# Tuning a helical minibinder against a DUF3299 protein

The target is a DUF3299 domain-containing protein. Its binding site is built mostly from strands and loops, with hydrophobic side chains lying among exposed backbone groups and a few charges.

Target sequence: MKKLMLLILILSNVFLKAQTHNPNDQLRSMNWDIIGSVKFELTEKNALFPIFTETIRRFENKNFDLRGYLIPIKSGQKQQKFLLATLPVNQCFFCGQNGVPVMIMIEMENAIPFTEKPIHVSGLLILEHKDASYAPPISIRHAKIIV

The starting binder has 94 residues: SPEKLRKYLEEQREFIKAMVKGEKTLEEQIKDFGDETAAYKAVVLGDPEAKKKLREILGGDEDDDKIEYSDEDKETAAFLLMQHAYVLPNNLNQ

Predicted complex (target, then binder):
């Protein structure tokens, strides 16, 4: 009995470790790495300013594409303005102390139906050179679904 | 209530700024705010478990689960979620 209880305790520990969030669902691409290159600084006036290096600035106001998960800003099936992320919203973002996946704002040219499947969008990359405390620093505007 | 939600979101935003200054850590964020997606999931997605958690955080009752938040409040909750992604250490992107 005591040896069986020890085996159960060992197996229980393995199961607990296997229940962390699953990074295998994370989408990866060079274009997501470019988005993730942005850094932030806090100014003397308590403004959260984005720092854009040449890594991302070379794409400013140019066509840019990302494949990601739709993260709604508004309820309902019609989605025209939403976030795009490397993980779906149904993940536990803090279970592994890894933080929130990279996200950007998408403004579609035409509304699309909500979907839990990844979508591939292409549009105009906009960098906002201003305080990001209350607004997205990076967006893709006039976005369209591509194959 | 909408006012309590807005205050809660502002507190999280100020904590994020403190992390950028190096005055607070990711461990302290998790300890103080827990699952910070609860506000987003409750307010934007209407998730029942997230509504319960948000009610507990804000000190409300079951009637708060019936609140229809404005589009502005939903957008604010989503923006706060996105803002975490830019400032936190993130093994997802390493």
């Amino acid at each position: 009995m005591k040896k069986l209880m020890l085996l159960i305790l060992i197996l229980s520990n393995v199961f607990l470790k296997a229940q962390t969030h699953n990074p295998n669902d994370q989408l990866r691409s060079m274009n997501w790495d470019i988005i993730g290159s942005v850094k932030f600084e806090l100014t003397e006036k308590n403004a959260l300013f984005p720092i854009f290096t040449e890594t991302i600035r070379r794409f400013e106001n140019k066509n840019f594409d990302l494949r990601g998960y739709l993260i709604p800003i508004k309820s309902g099936q019609k989605q025209q303005k939403f976030l795009l992320a490397t993980l779906p919203v149904n993940q536990c973002f803090f279970c592994g102390q890894n933080g929130v996946p990279v996200m950007i704002m998408i403004e579609m040219e035409n509304a699309i139906p909500f979907t839990e499947k990844p979508i591939h969008v292409s549009g105009l990359l906009i960098l906002e050179h201003k305080d990001a405390s209350y607004a997205p620093p990076i967006s893709i505007r006039h976005a369209k679904i591509i194959v | 209530s909408p006012e309590k939600l807005r205050k809660y979101l502002e507190e999280q935003r100020e904590f994020i700024k403190a992390m950028v200054k190096g005055e607070k850590t990711l461990e302290e964020q998790i300890k103080d705010f827990g699952d910070e997606t609860a506000a987003y999931k409750a307010v934007v997605l209407g998730d029942p478990e997230a509504k319960k958690k948000l009610r507990e955080i804000l000190g409300g009752d079951e009637d708060d689960d019936k609140i229809e938040y404005s589009d502005e409040d939903k957008e604010t909750a989503a923006f706060l979620l996105m803002q975490h992604a830019y400032v936190l250490p993130n093994n997802l992107n390493q």

The binder's helix 5 runs along the site, from target Ile73 past Met103 to Val100. Helix 1 lies against target Leu42, Leu48 and Ser133, while helix 2 meets target Pro72, Val89, Phe93 and Phe94.

All structures and outcomes here are computed predictions, and none comes from an experiment. Each mutant is built on the running best, initially the starting binder, and compared with it.

## Helix 5 beside target Ile73

Ala78→Phe is predicted to weaken binding. The binder's alanine rests against target Ile73 alone, whereas the ring also reaches Pro72, Phe82, Leu83 and Met105. Meanwhile, binder Tyr40 stops packing against target Pro72, and binder Glu10 loses its hydrogen bond to target Tyr134. The ring probably makes room for itself at the expense of other contacts.

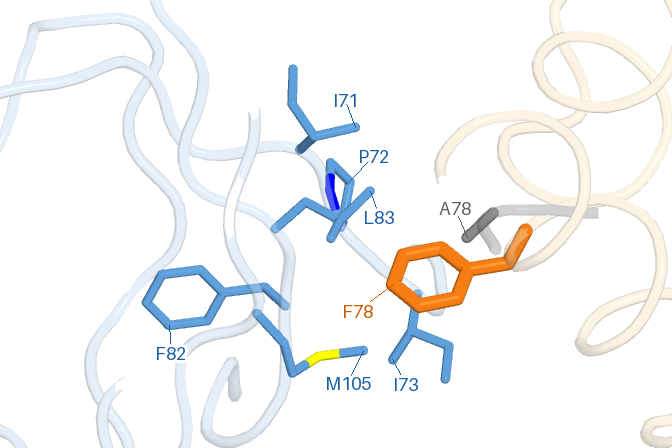
Ala78→Phe, with the old side chain in gray, the new one in orange, and target residues including Ile73, Leu83 and Met105 in blue. Throughout, dashed lines are the polar contacts of just the one model drawn; some don't hold up in repeat predictions, and the text doesn't count them.

Val20→Ile/Ala78→Leu is predicted to destabilize the complex considerably. Binder Val20 sits against target Glu41 and Leu48, but isoleucine only grazes Leu42 and Leu48. Leucine at 78 adds target Leu83, while binder Tyr40, Leu45 and Tyr86 each lose a contact. Crowding at 78 again seems plausible, though either mutation could carry the penalty.

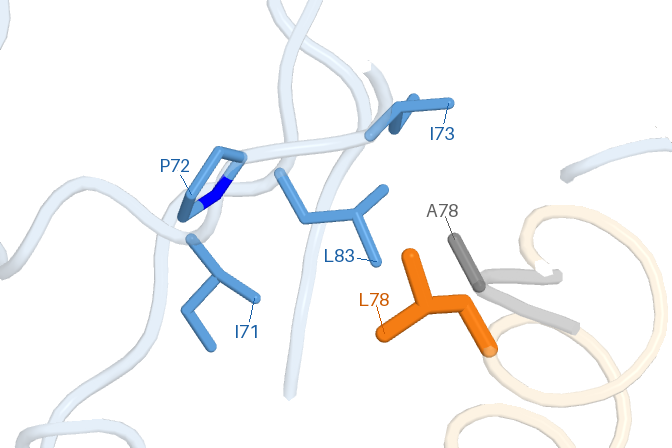
Ala78→Leu beside target Ile71, Pro72, Ile73 and Leu83.

## The C-terminal end and the flanking contacts

Leu92→Tyr/Asn93→Ser leaves predicted binding about the same. Tyrosine keeps the leucine's partners and adds hydrogen bonds to the target backbone at Phe93 and Gly99. Serine gives up the asparagine's contact with target Val102. Gain and loss may cancel, or these contacts may simply be worth little.

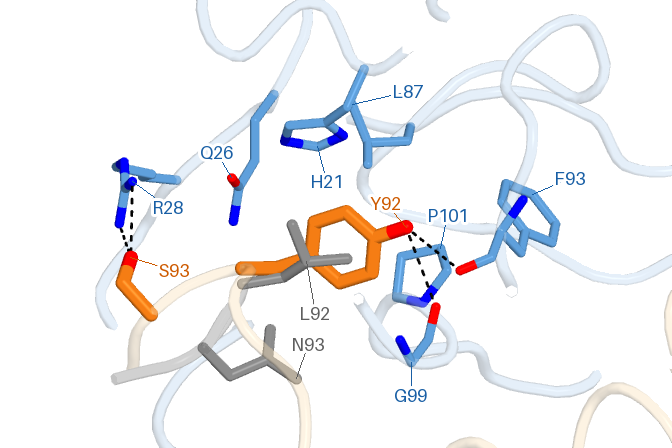
Leu92→Tyr/Asn93→Ser among target residues including Gln26, Phe93, Gly99 and Pro101.

With Tyr40→Ser, the predicted effect is neutral. The tyrosine lies against target Ile71, Pro72 and Val89 and hydrogen-bonds to the Pro72 backbone, while serine makes no lasting contact. The binder shifts, however, bringing its Phe33 onto target Phe94 and Val100 and its Val20 onto target Phe40, which may compensate.

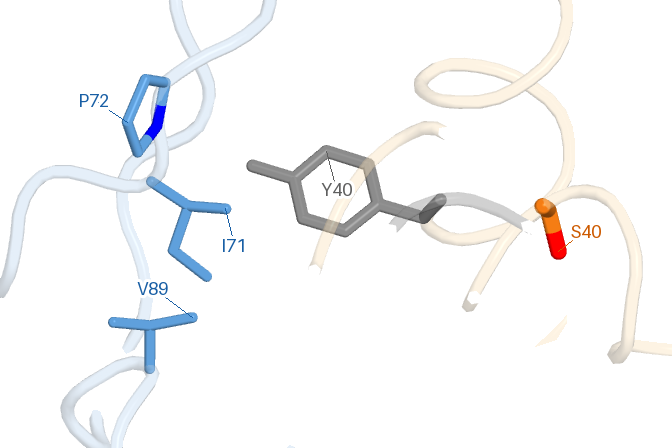
Tyr40→Ser with target Ile71, Pro72 and Val89.

The Tyr40→Ile/Phe79→Leu mutant is predicted to bind more weakly. Position 40 again loses its contacts, and position 79 trades target Met105 for Tyr134 while keeping Ala135 and Pro136. The binder moves, and helix 1 loses hydrogen bonds to target Ser133 and Tyr134. Since serine is tolerated at 40, removing the tyrosine is unlikely to be the whole explanation, but the effects of the two new side chains cannot be separated.

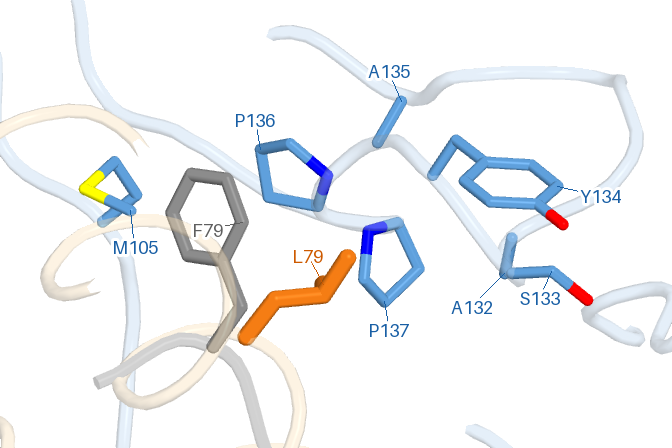
Phe79→Leu beside target Met105 and the stretch from Ala132 to Pro137.

Val87→Leu is expected to make little difference. The valine has no steady partner, and the longer leucine reaches target Phe40 and Leu48. Perhaps offsetting this, binder Phe79 leaves target Met105, and binder Gln83 loses its hydrogen bond to the backbone of target Ala132.

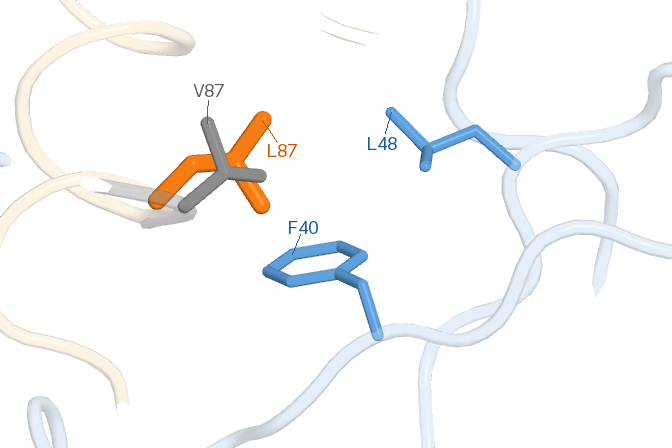
Val87→Leu with target Phe40 and Leu48.

For Met82→Gln/Leu92→Lys, the predicted effect is strongly negative. Glutamine keeps the methionine's contacts with target Leu83 and Met103 but loses Pro136. Lysine merely brushes target Asn98, abandoning the leucine's contacts with His21, Gln26, Leu87 and Pro101, and the binder shifts. Burying an amide among hydrophobic groups is usually costly, as is losing a well-packed leucine, so both may contribute. The starting binder remains the running best.

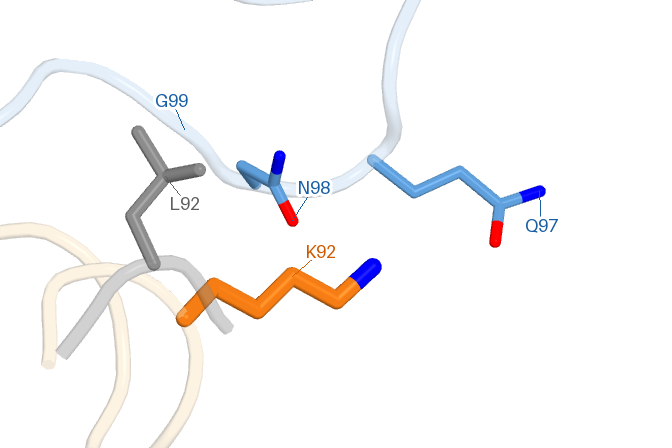
Leu92→Lys near target Gln97, Asn98 and Gly99, with the old binder superimposed on the new pose.

## Helix 2 at target Phe93 and Phe94

Glu36→Arg is predicted to strengthen binding and becomes the running best. The glutamate lies against target Phe94, whereas arginine has no persistent target contact. The binder settles differently, with its Phe33 on target Phe93 and Pro101 and its Val20 on target Phe40, although helix 1 loses contacts with target Ser133 and Tyr134. The benefit therefore looks indirect, perhaps from taking a carboxylate away from an aromatic surface and letting hydrophobic groups meet.

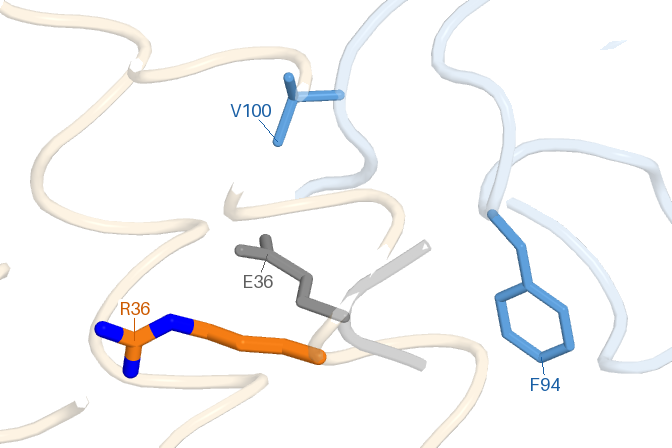
Glu36→Arg with target Phe94 and Val100.

## The middle of helix 5

On this Arg36 background, Gly59→Pro/Phe79→Glu has essentially no predicted effect. Position 59 is in a binder loop and engages the target with neither residue. Phe79 here contacts the target from Ser133 to Pro136, and glutamate keeps Pro136 while picking up Met105. The aromatic ring appears dispensable, but the pair is not carried forward.

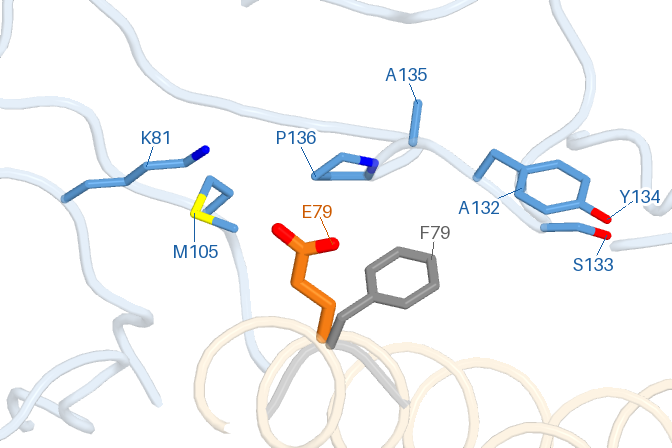
Phe79→Glu with target Lys81, Met105 and the stretch from Ala132 to Pro136.

Phe79→Glu/Gln83→Leu is predicted to stabilize the complex, and both mutations join the running best. Glu79 makes the same contacts as in the previous mutant. Binder Gln83 touches target Leu48 and hydrogen-bonds to the Ala132 backbone; leucine forgoes that bond and nestles against target Phe40, Leu48, Ala132 and Ser133. A nonpolar side chain suits this largely hydrophobic patch. Comparison with the previous mutant points toward the leucine, though it is never tested alone.

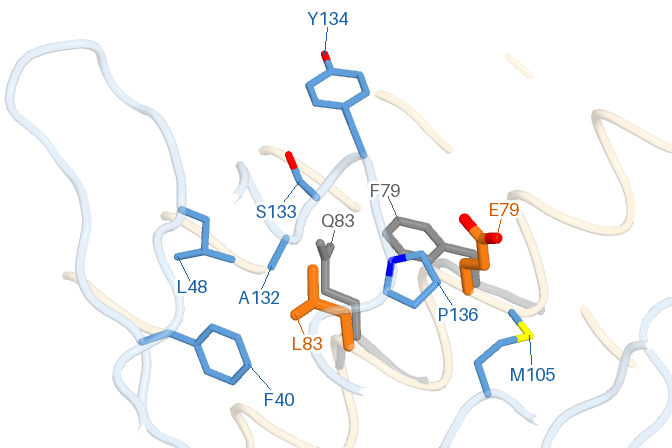
Phe79→Glu/Gln83→Leu among target residues including Phe40, Leu48, Met105 and Pro136.

## Around the target's Val100 loop and Phe40 strand

Ile16→Phe/Leu88→Gln is expected to hurt. Position 16, in helix 1, only skims target Leu48 before and after. Glutamine at 88 preserves the leucine's contact with target Val100 and adds a hydrogen bond to its backbone. Elsewhere, binder Val20 and Leu92 lose hydrophobic contacts, while binder Asp71 gains a salt bridge to target Lys74. These mixed changes do not clearly explain the result.

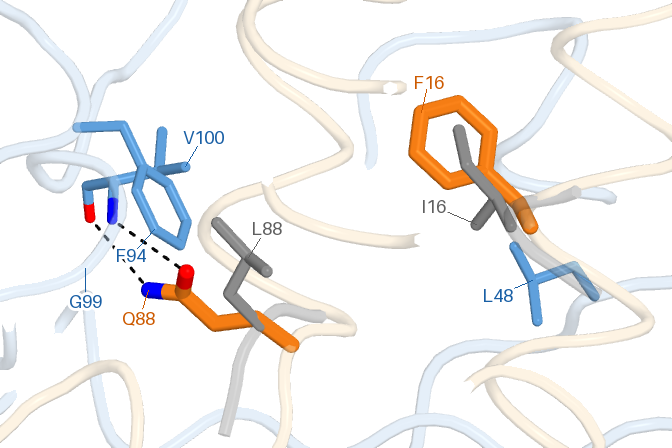
Ile16→Phe/Leu88→Gln with target Leu48, Phe94, Gly99 and Val100.

Thr37→Trp, in helix 2, is predicted to bind about as tightly as the running best and is not kept. Threonine touches target Phe93, while the indole reaches Val89, Pro101 and Met103 instead. Binder Leu92 also loses target Phe94. There seems to be room for bulk here, but no net reward.

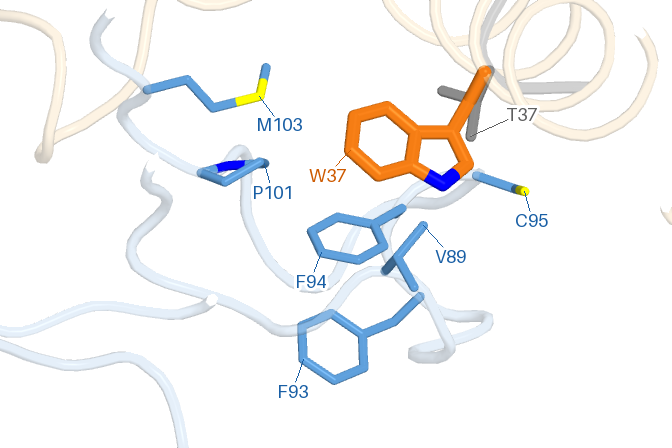
Thr37→Trp among target residues including Val89, Phe93, Pro101 and Met103.

The predicted effect of Ala78→Gly/Pro89→Asn is positive, making this mutant the running best. Glycine reduces the alanine's packing against target Ile73 to a light touch on Ile73 and Leu83. Proline at 89 has no stable contact, whereas asparagine rests on target Val100 and hydrogen-bonds to the backbone of Val100 and Pro101. Binder Asn90 also gains a bond to the backbone of target Val38. The new bonds, the removal of a proline from a helix and the smaller residue at 78 could each contribute.

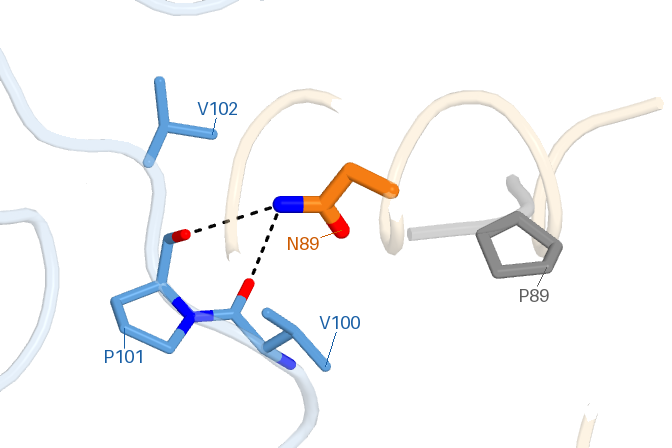
Pro89→Asn beside target Val100, Pro101 and Val102, with the old binder superimposed on the new pose.

Val87→Met leaves the predicted stability of the complex about where it is, so valine stays. In this background the valine already touches target Phe40. Methionine adds target Leu48, but binder Val20 loses Phe40, suggesting that the two binder positions compete for one patch.

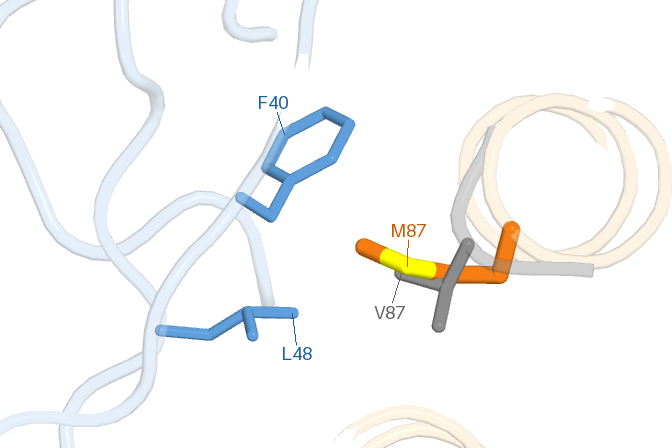
Val87→Met with target Phe40 and Leu48.

Gly34→Leu is expected neither to help nor to hurt and is set aside. This helix 2 position swaps a glancing contact with target Phe94 for one with Phe93, and binder Lys41 picks up target Val89. The leucine probably buries too little surface to matter.

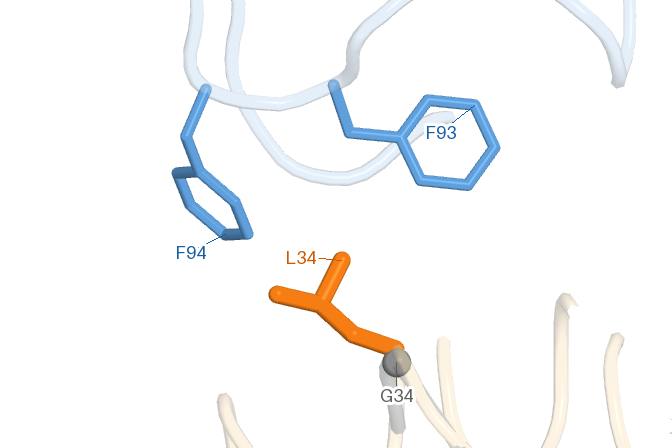
Gly34→Leu with target Phe93 and Phe94.

## The interface as a whole

The best design of the series carries Glu36→Arg/Ala78→Gly/Phe79→Glu/Gln83→Leu/Pro89→Asn. It is predicted to bind far more tightly than the start, and its interface is modelled with confidence.

Final sequence: SPEKLRKYLEEQREFIKAMVKGEKTLEEQIKDFGDRTAAYKAVVLGDPEAKKKLREILGGDEDDDKIEYSDEDKETAGELLMLHAYVLNNNLNQ

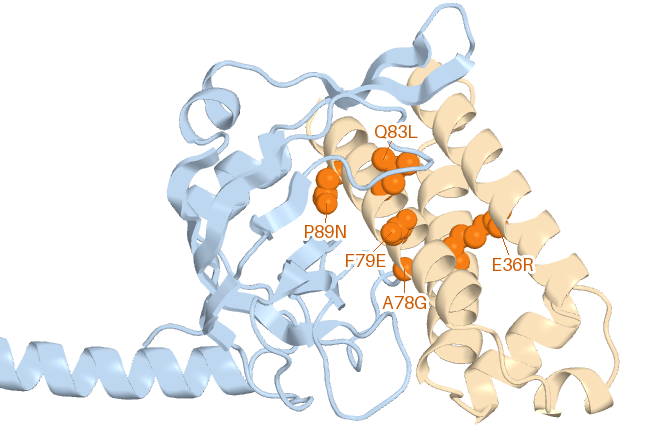
The final complex, with the target in pale blue, the binder in pale orange and the side chains that differ from the start as orange spheres.

The predictions favor a hydrophobic face on helix 5. Binder Met82 covers target Leu83, Met103, Ile104 and Pro136, while binder Leu83, Tyr86 and Val87 gather around target Phe40 together with Val20 from helix 1. On helix 2, Phe33 covers target Phe93 and Phe94, and arginine is preferred to glutamate at nearby binder position 36. The roles of Phe33 and Tyr86 are inferred from contacts alone.

Around this core, the favored design directs polar groups at exposed target backbone, notably through binder Tyr86, Asn89 and Asn90. It also keeps position 78 small, with glycine favored in combination with Asn89.

The predictions argue against bulk at binder position 78 and against polar replacements for Met82 and Leu92 together; Ile16→Phe/Leu88→Gln is likewise disfavored. Larger side chains at 34, 37 and 87 bring no predicted gain, so extra contacts are best judged alongside whatever they displace elsewhere in the interface.